# A designed minibinder on the helical face of RidA

## The starting design

The starting design is a 68-residue minibinder that lays a three-stranded sheet against helices of enamine deaminase RidA from unclassified Betaproteobacteria. Its structure and every outcome below are computed predictions, with no measured affinities behind them.

Target sequence: MRKQYLNPKEIHEPRFYTHAVTVSGGAKLVFVAGQVSYDRDGVVVGKGDMRAQSEQVFRNLTHSLRAAGAGWGDVVKMNGYMVGMGPDAVNMFREVRARYINAKQYPASTLVGVERLVHEHLLLELEVVAAVADRPKPAAKRKKRR

Starting binder sequence: GLSREELIEAARALLEENGEDPDLAYDENVFLDSIELPDDEYFIIVAFRDPKTGEYKNVINGYVDIVN

This is the structural model for those sequences.
Amino acid sequence: MRKQYLNPKEIHEPRFYTHAVTVSGGAKLVFVAGQVSYDRDGVVVGKGDMRAQSEQVFRNLTHSLRAAGAGWGDVVKMNGYMVGMGPDAVNMFREVRARYINAKQYPASTLVGVERLVHEHLLLELEVVAAVADRPKPAAKRKKRR
Amino acid sequence: GLSREELIEAARALLEENGEDPDLAYDENVFLDSIELPDDEYFIIVAFRDPKTGEYKNVINGYVDIVN
Repeated sequence: MRKQYLNPKEIHEPRFYTHAVTVSGGAKLVFVAGQVSYDRDGVVVGKGDMRAQSEQVFRNLTHSLRAAGAGWGDVVKMNGYMVGMGPDAVNMFREVRARYINAKQYPASTLVGVERLVHEHLLLELEVVAAVADRPKPAAKRKKRR
Repeated sequence: GLSREELIEAARALLEENGEDPDLAYDENVFLDSIELPDDEYFIIVAFRDPKTGEYKNVINGYVDIVN
């Protein structure tokens, strides 16, 4: 599997995303459904709080990626849908994202404002596509004291 | 959830495995976090946090198995 991060000089320099990402040479593709700020019981976490909702969304994406044998370094595409999109909300989202996404390998990304998500208190929905080599790397092993 | 000692140990292992300085796990400007996954696995986050702006910059993240 090969990935390329392509930013043509003919268009503006991107910030916080890549213009095009290519995947070639045999990969498992992982399509993660849009994640929203639901806890395990389907209850909205962080009503009115974009930072708290972003934190929950990234937690849900982490679980979904791992279930498919993928990690955050495998994400090649992100699509975001935000209620109440403005500079402060975008900055809260970007602060949380910066904990997960390596600045050297930004996914191709879209973020748009929407009128409403499936539930009236949801502020953010985020879906991702990942590409994994056929032989995923083993996780680091540590002993937990018990 | 992981105790602070366990979180630091997991972060040190992840840093070392990826060719980073494991003592970054003690740096005052480094943010550590974890997400508990099934089967005693954890997703570990190591990020710099700018003390002036509060902005994060990922150093490394990955999966750590806690083996009994």

The binder's I35, F43 and I45 gather around target Y100, with I35 also reaching R59, T62 and H63, and F43 reaching T62 and W72. On one side, binder L37, E41 and Y63 meet target R66. On the other, binder F31, Y56 and N58 lie against target R99. Binder N58, N61 and Y63 also form hydrogen bonds to the target's backbone.

All edits are to the binder, and each design is compared with the baseline, the best design so far, initially the starting one.

## The sheet and its loops

The design with D40S and V67S is predicted to be tolerated, ranking about level with the baseline. Neither loop residue had a steady contact, and S67 only grazes target R145. Binder N58 loses its bonds to the backbone of target A98 and R99, but binder V59 and N61 pick up contacts with R99, perhaps compensating. The edits are not kept.

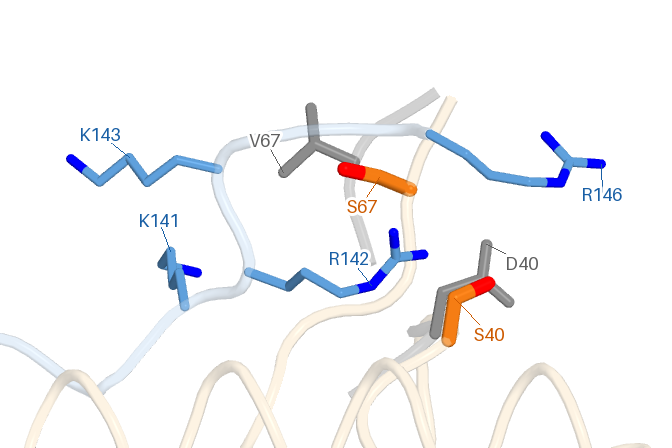
V67S and D40S near target K141, R142, K143 and R146, with old side chains gray, new ones orange and target residues blue. Only one of the repeated predictions is pictured each time, with dashes for its possible hydrogen bonds; the text follows the consensus of the predictions, so the two can differ.

Combining E9S, I45R and V67P is predicted to be severely damaging, and no reliable binding mode emerges. Of the original residues, only I45 touched the target, at R99 and Y100. Arginine there would bring positive charge beside R99, a plausible cause, though the other edits may contribute.

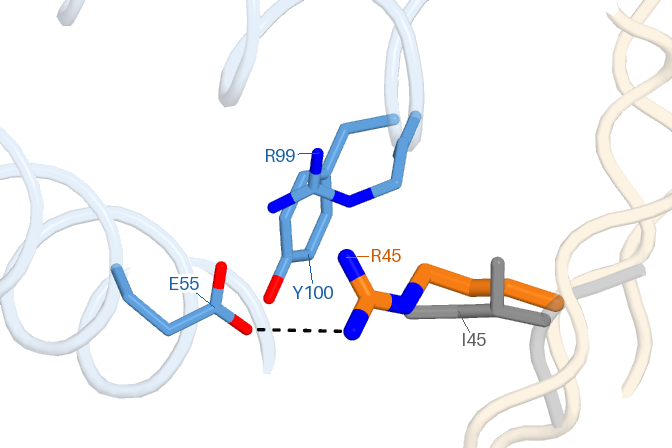
I45R with target E55, R99 and Y100.

F43I, V64L and D65E together rank far worse, also without a dependable placement. Binder V64 and D65 had no lasting contacts, whereas F43 rested on target T62, W72 and Y100. Isoleucine branches close to the backbone and may fit that recess poorly.

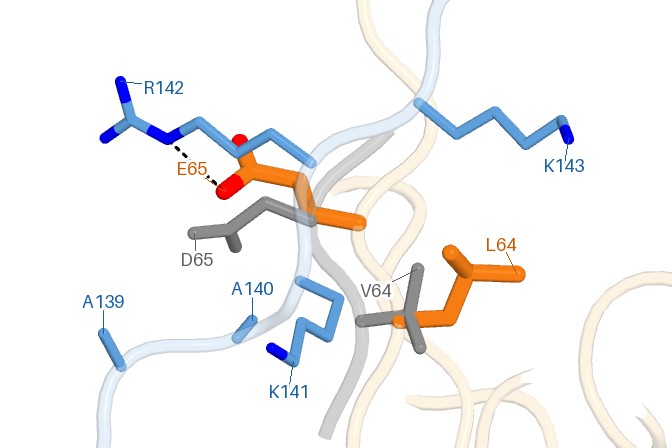
D65E and V64L near target A139 to K143.

A design carrying L2V, N61D and I66L is expected to be a weaker binder. The loop positions stay clear of the target. N61 bonded to the backbone of target Y100, which D61 scarcely reaches; the binder shifts, and its Y63 leaves target G71. Aspartate lacks asparagine's hydrogen-bond donor, which could explain the loss.

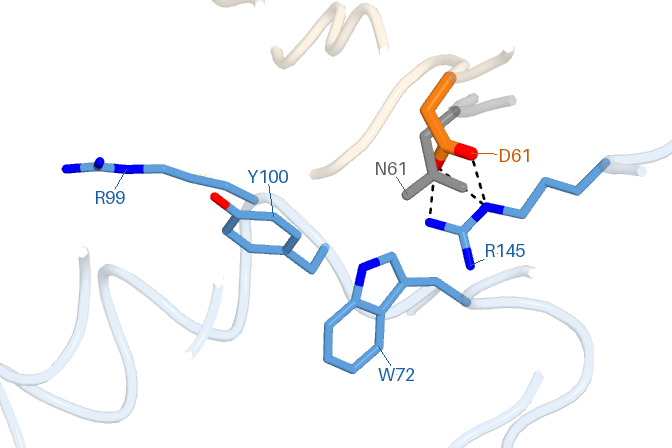
N61D with target W72, R99, Y100 and R145.

The edits I35V, L37V and E41D are expected to hurt greatly. Each shortens a contacting side chain. V35 retains target T62 and H63 but gives up R59 and Y100, while V37 retains R66 but gives up H63. D41 preserves the salt bridge to target R66, and binder P38 gains a backbone hydrogen bond to it, so lost nonpolar packing is the likelier cause.

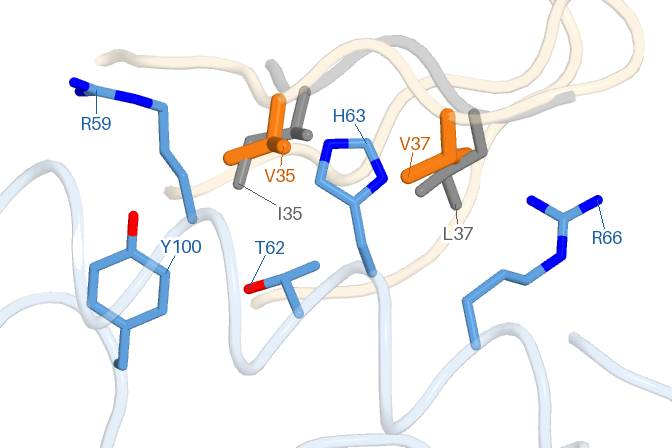
I35V and L37V with target R59, T62, H63, R66 and Y100.

## Around target R99 and Y100

With E17L and F31Q, the design ranks worse. F31 lay against target R99, but glutamine makes no lasting contact, and binder N58 loses its bonds to the target backbone. Several gains fail to make up the difference: the previously free position 17 meets target P136 and P138, and binder D33 and E41 form salt bridges with target R99 and K137, respectively.

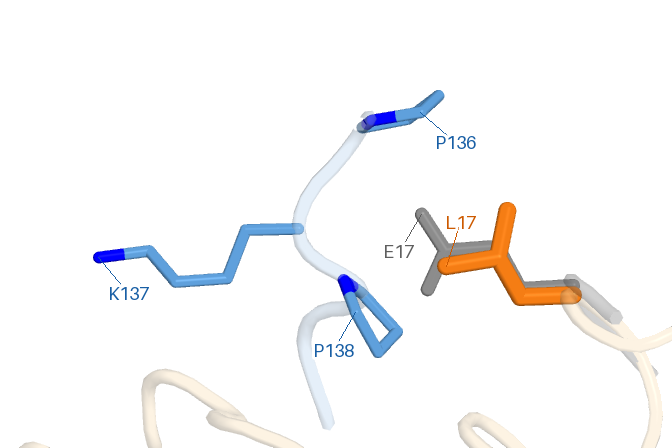
E17L beside target P136, K137 and P138, with the old binder laid onto the new pose.

Pairing I35M with N61L is predicted to be damaging. Methionine keeps target R59, T62 and H63 but misses Y100. L61 touches target W72, yet its side chain cannot replace the hydrogen bond to Y100. Both links to that tyrosine thus disappear, and the binder moves, shedding N58's backbone bonds while gaining salt bridges to K141 and R145 in the target's tail.

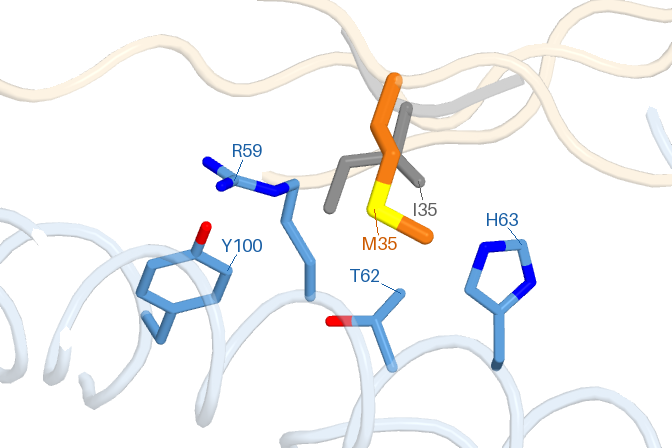
I35M with target R59, T62, H63 and Y100.

E36K and V64T are expected to weaken binding. Position 36 only brushes target H63 before and after, and position 64 stays uninvolved. Even so, the binder shifts and its N58 lets go of target A98 and R99. The edited residues' own contacts do not explain this.

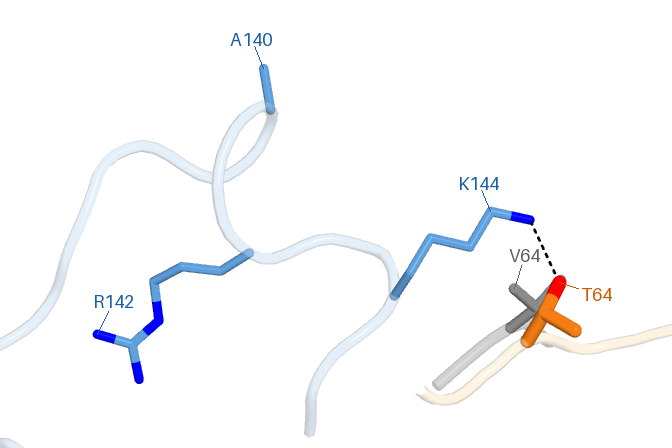
V64T near target A140, R142 and K144.

The design with E17K and F43W ranks worse. Position 17 makes no steady contact either way. Tryptophan keeps target T62 and W72 but exchanges Y100 for G71, suggesting that the larger ring cannot sit as phenylalanine does. The binder shifts, its Y56 leaving target A98 and R99 as its V59 gains R99 and N102.

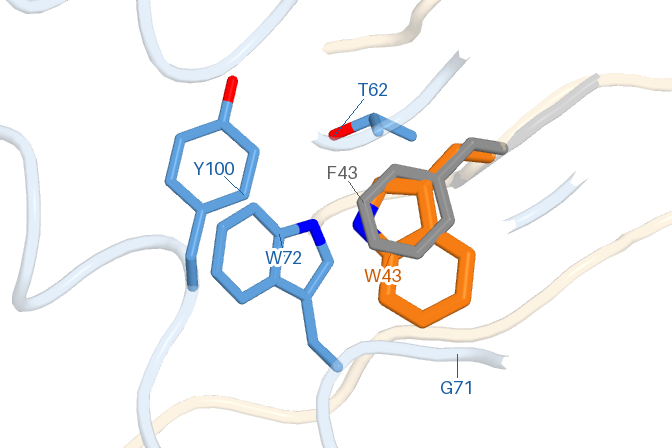
F43W with target T62, G71, W72 and Y100.

N58A, V64D and I66E are predicted to be highly damaging, leaving the binder's position uncertain. Only N58 had contacts, with target A98 and R99. Alanine retains the backbone but removes the amide that can bond to R99. Since the first design lost N58's hydrogen bonds at little cost, the new charges replacing nonpolar residues may also matter, perhaps by disturbing the fold.

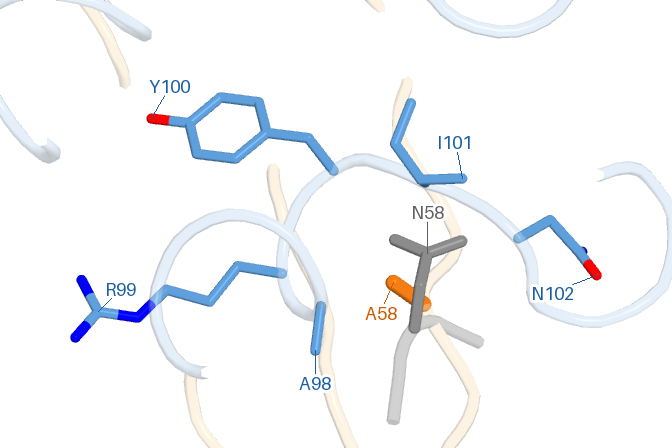
N58A beside target A98 to N102, with the variant laid onto the earlier design's pose.

## The face bearing target T62, H63 and R66

Introducing E17D and I35A is expected to give a much weaker binder, with no credible docked arrangement. E17 was away from the interface, while I35 spanned target R59, T62, H63 and Y100. A methyl group could hardly cover that surface. With the valine and methionine designs, this suggests that both the size and shape of isoleucine matter.

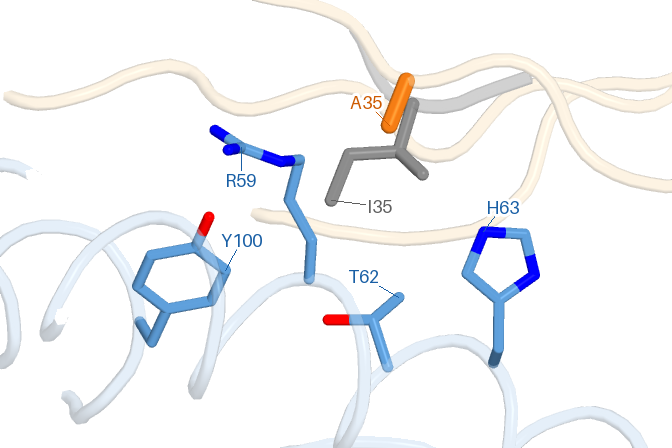
I35A with target R59, T62, H63 and Y100.

E17F, Y63W and D65W rank far worse, and the complex cannot be modelled with confidence. Binder Y63 was the only contacting residue among them, resting on target R66, A70 and G71 and bonding to the backbone of A70. Tryptophan lacks its hydroxyl and may be too broad here, although the other new rings cloud the interpretation.

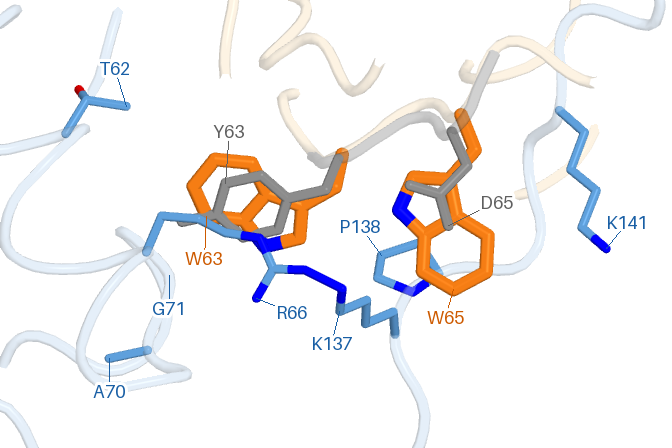
Y63W and D65W with target T62, R66, A70, G71, K137, P138 and K141.

The combination G1Y, E17F and L37N is expected to hurt badly and yields no trustworthy placement. Binder G1 and E17 had no steady contacts, but L37 covered target H63 and R66. Asparagine is similar in size yet polar, so it probably suits the histidine ring and arginine's hydrocarbon stem less well.

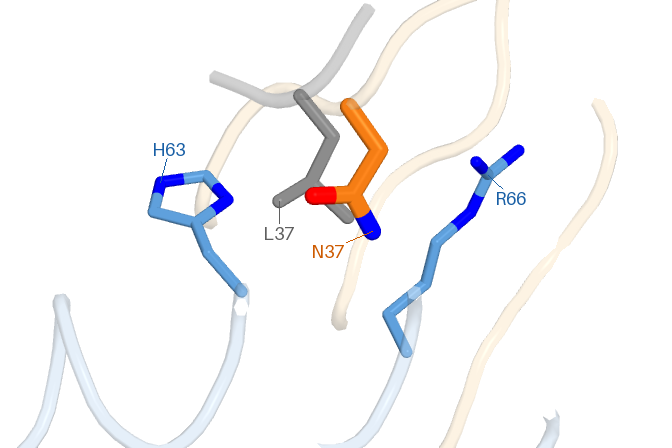
L37N with target H63 and R66.

L37Y with Y56R also ranks far worse, with the binding mode unresolved. A rigid ring replaces the leucine against target H63 and R66, and a positive charge replaces the tyrosine against target A98 and R99. Crowding and repulsion are both possible, and this design cannot separate them.

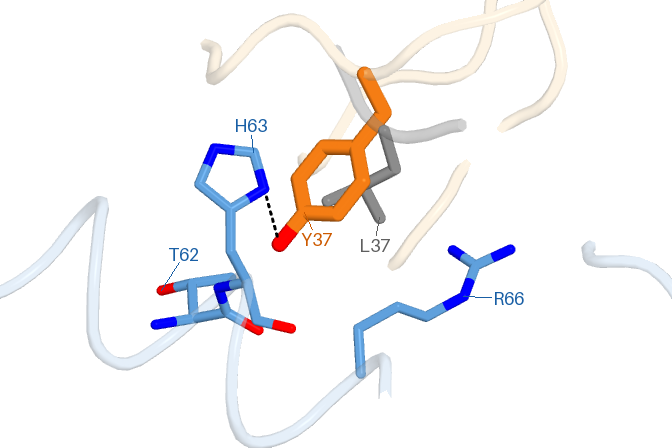
L37Y with target T62, H63 and R66.

## The R99 edge and its surroundings

A design with F31Y, Y42H and Y56R is expected to be a weaker binder. Y31 still lies on target R99, and position 42 remains free. R56 keeps target A98 but puts its charge near R99; the binder shifts and its N58 disengages. Because Y56R appears here with a milder outcome, L37Y probably contributed to the preceding design's larger drop.

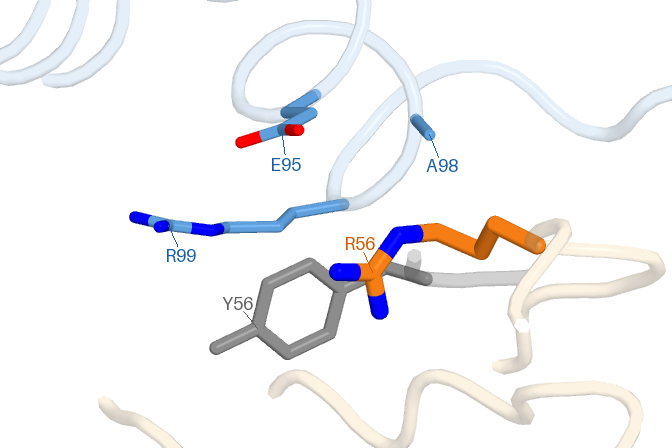
Y56R with target E95, A98 and R99.

F31R and F43L are predicted to be advantageous, and this design becomes the baseline. Leucine keeps the phenylalanine's contacts with target T62, W72 and Y100, perhaps fitting more easily than isoleucine or tryptophan. R31 still rests against target R99 despite their like charges, which a new salt bridge from binder D33 to R99 may offset. That bridge also appeared with F31Q, so it is not sufficient alone.

Elsewhere, binder K57 gains a backbone bond with target A103, while binder Y56 leaves A98 and R99 and binder I35 leaves H63. Neither edit can be credited separately.

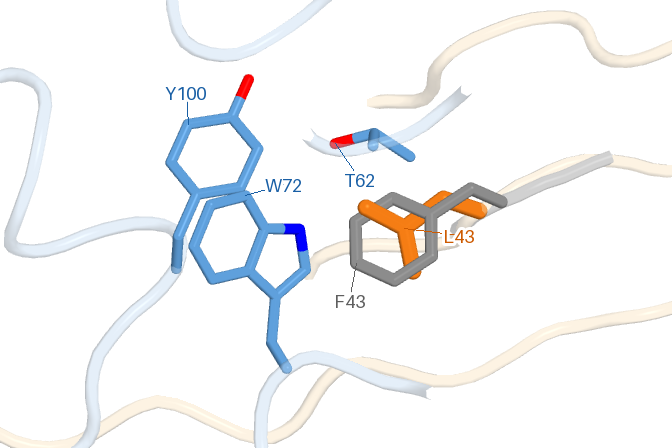
F43L with target T62, W72 and Y100.

Adding A47S, E55I and I60V to this baseline ranks better again, and all are carried forward. None of these positions had a steady contact. Now I55 lies against target E95, S47 grazes R99, and V60 remains free. Replacing the binder's glutamate may remove repulsion from E95 while offering a nonpolar surface to its stem, though the edits are not tested singly.

Binder Y56 returns to target R99, and binder N58 bonds to the backbone of A98 and R99. In exchange, binder L43 loses target W72, and the bond to A103 disappears.

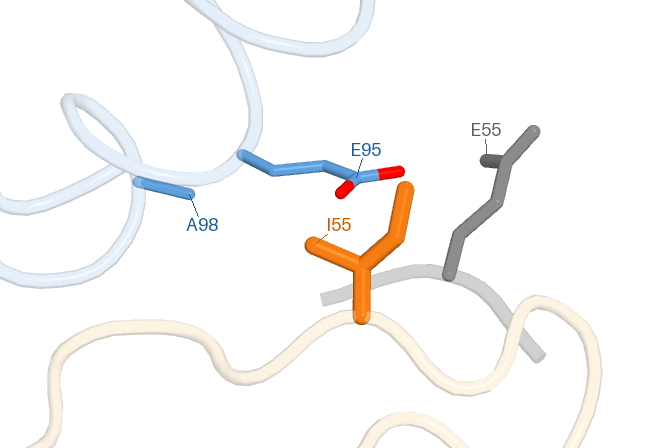
Binder edit E55I with target E95 and A98.

On the updated baseline, A13W, I45E and D65Q are predicted to be severely damaging, with no convincing complex. Binder A13 had come to touch target K143, and binder D65 had a salt bridge with R142 and a backbone bond with K143. Glutamine removes that negative charge, and tryptophan may crowd the tail. I45E puts a charge against target R99 and Y100; as I45R also accompanied a steep drop, this position probably needs a nonpolar side chain.

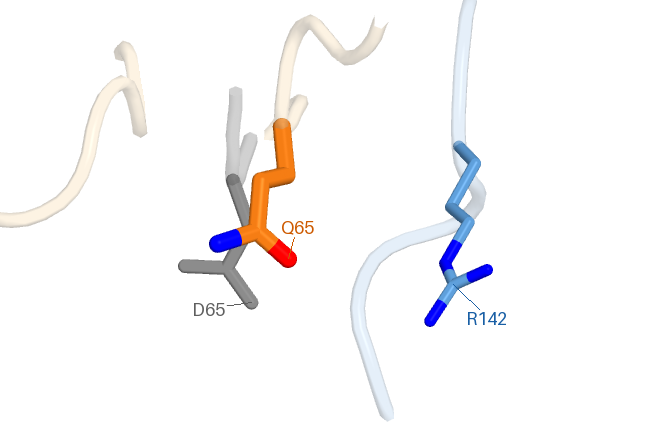
D65Q with target R142.

## The interface as a whole

The best design carries F31R, F43L, A47S, E55I and I60V. It ranks far better than the start and has a confidently predicted interface.

Final binder sequence: GLSREELIEAARALLEENGEDPDLAYDENVRLDSIELPDDEYLIIVSFRDPKTGIYKNVVNGYVDIVN

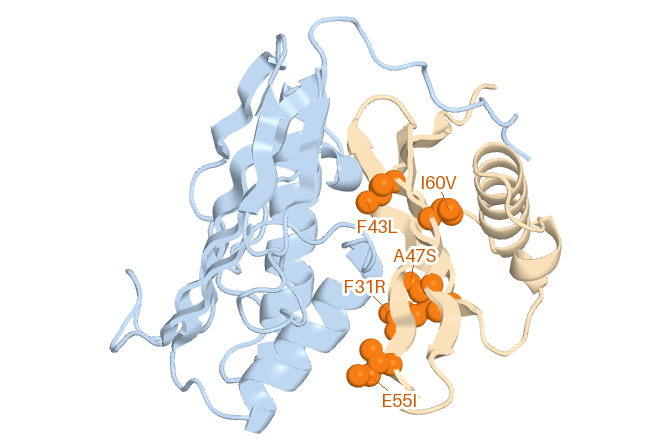
The final complex, with the target pale blue, the binder pale orange and side chains that differ from the start as orange spheres.

The predictions favor a closely fitted aliphatic center: binder I35, L43 and I45 around target Y100, with L37 covering H63 and R66. Polar partners surround it. Binder D33 and E41 pair with target R99 and R66, while binder N58, N61 and Y63 bond to the target backbone. At the edge, the favored design has R31 and Y56 against target R99 and I55 against E95. Binder D65 pairs with R142 in the target's basic tail, although contacts with that tail vary between designs and do not ensure a better rank.

Because edits come in groups, these preferences are inferences. The predictions argue against shortening binder positions 35 and 37, placing large rings at 37 or tryptophan at 43 and 63, and charging position 45. They also disfavor arginine at 56 and removing the amides at 58 and 61.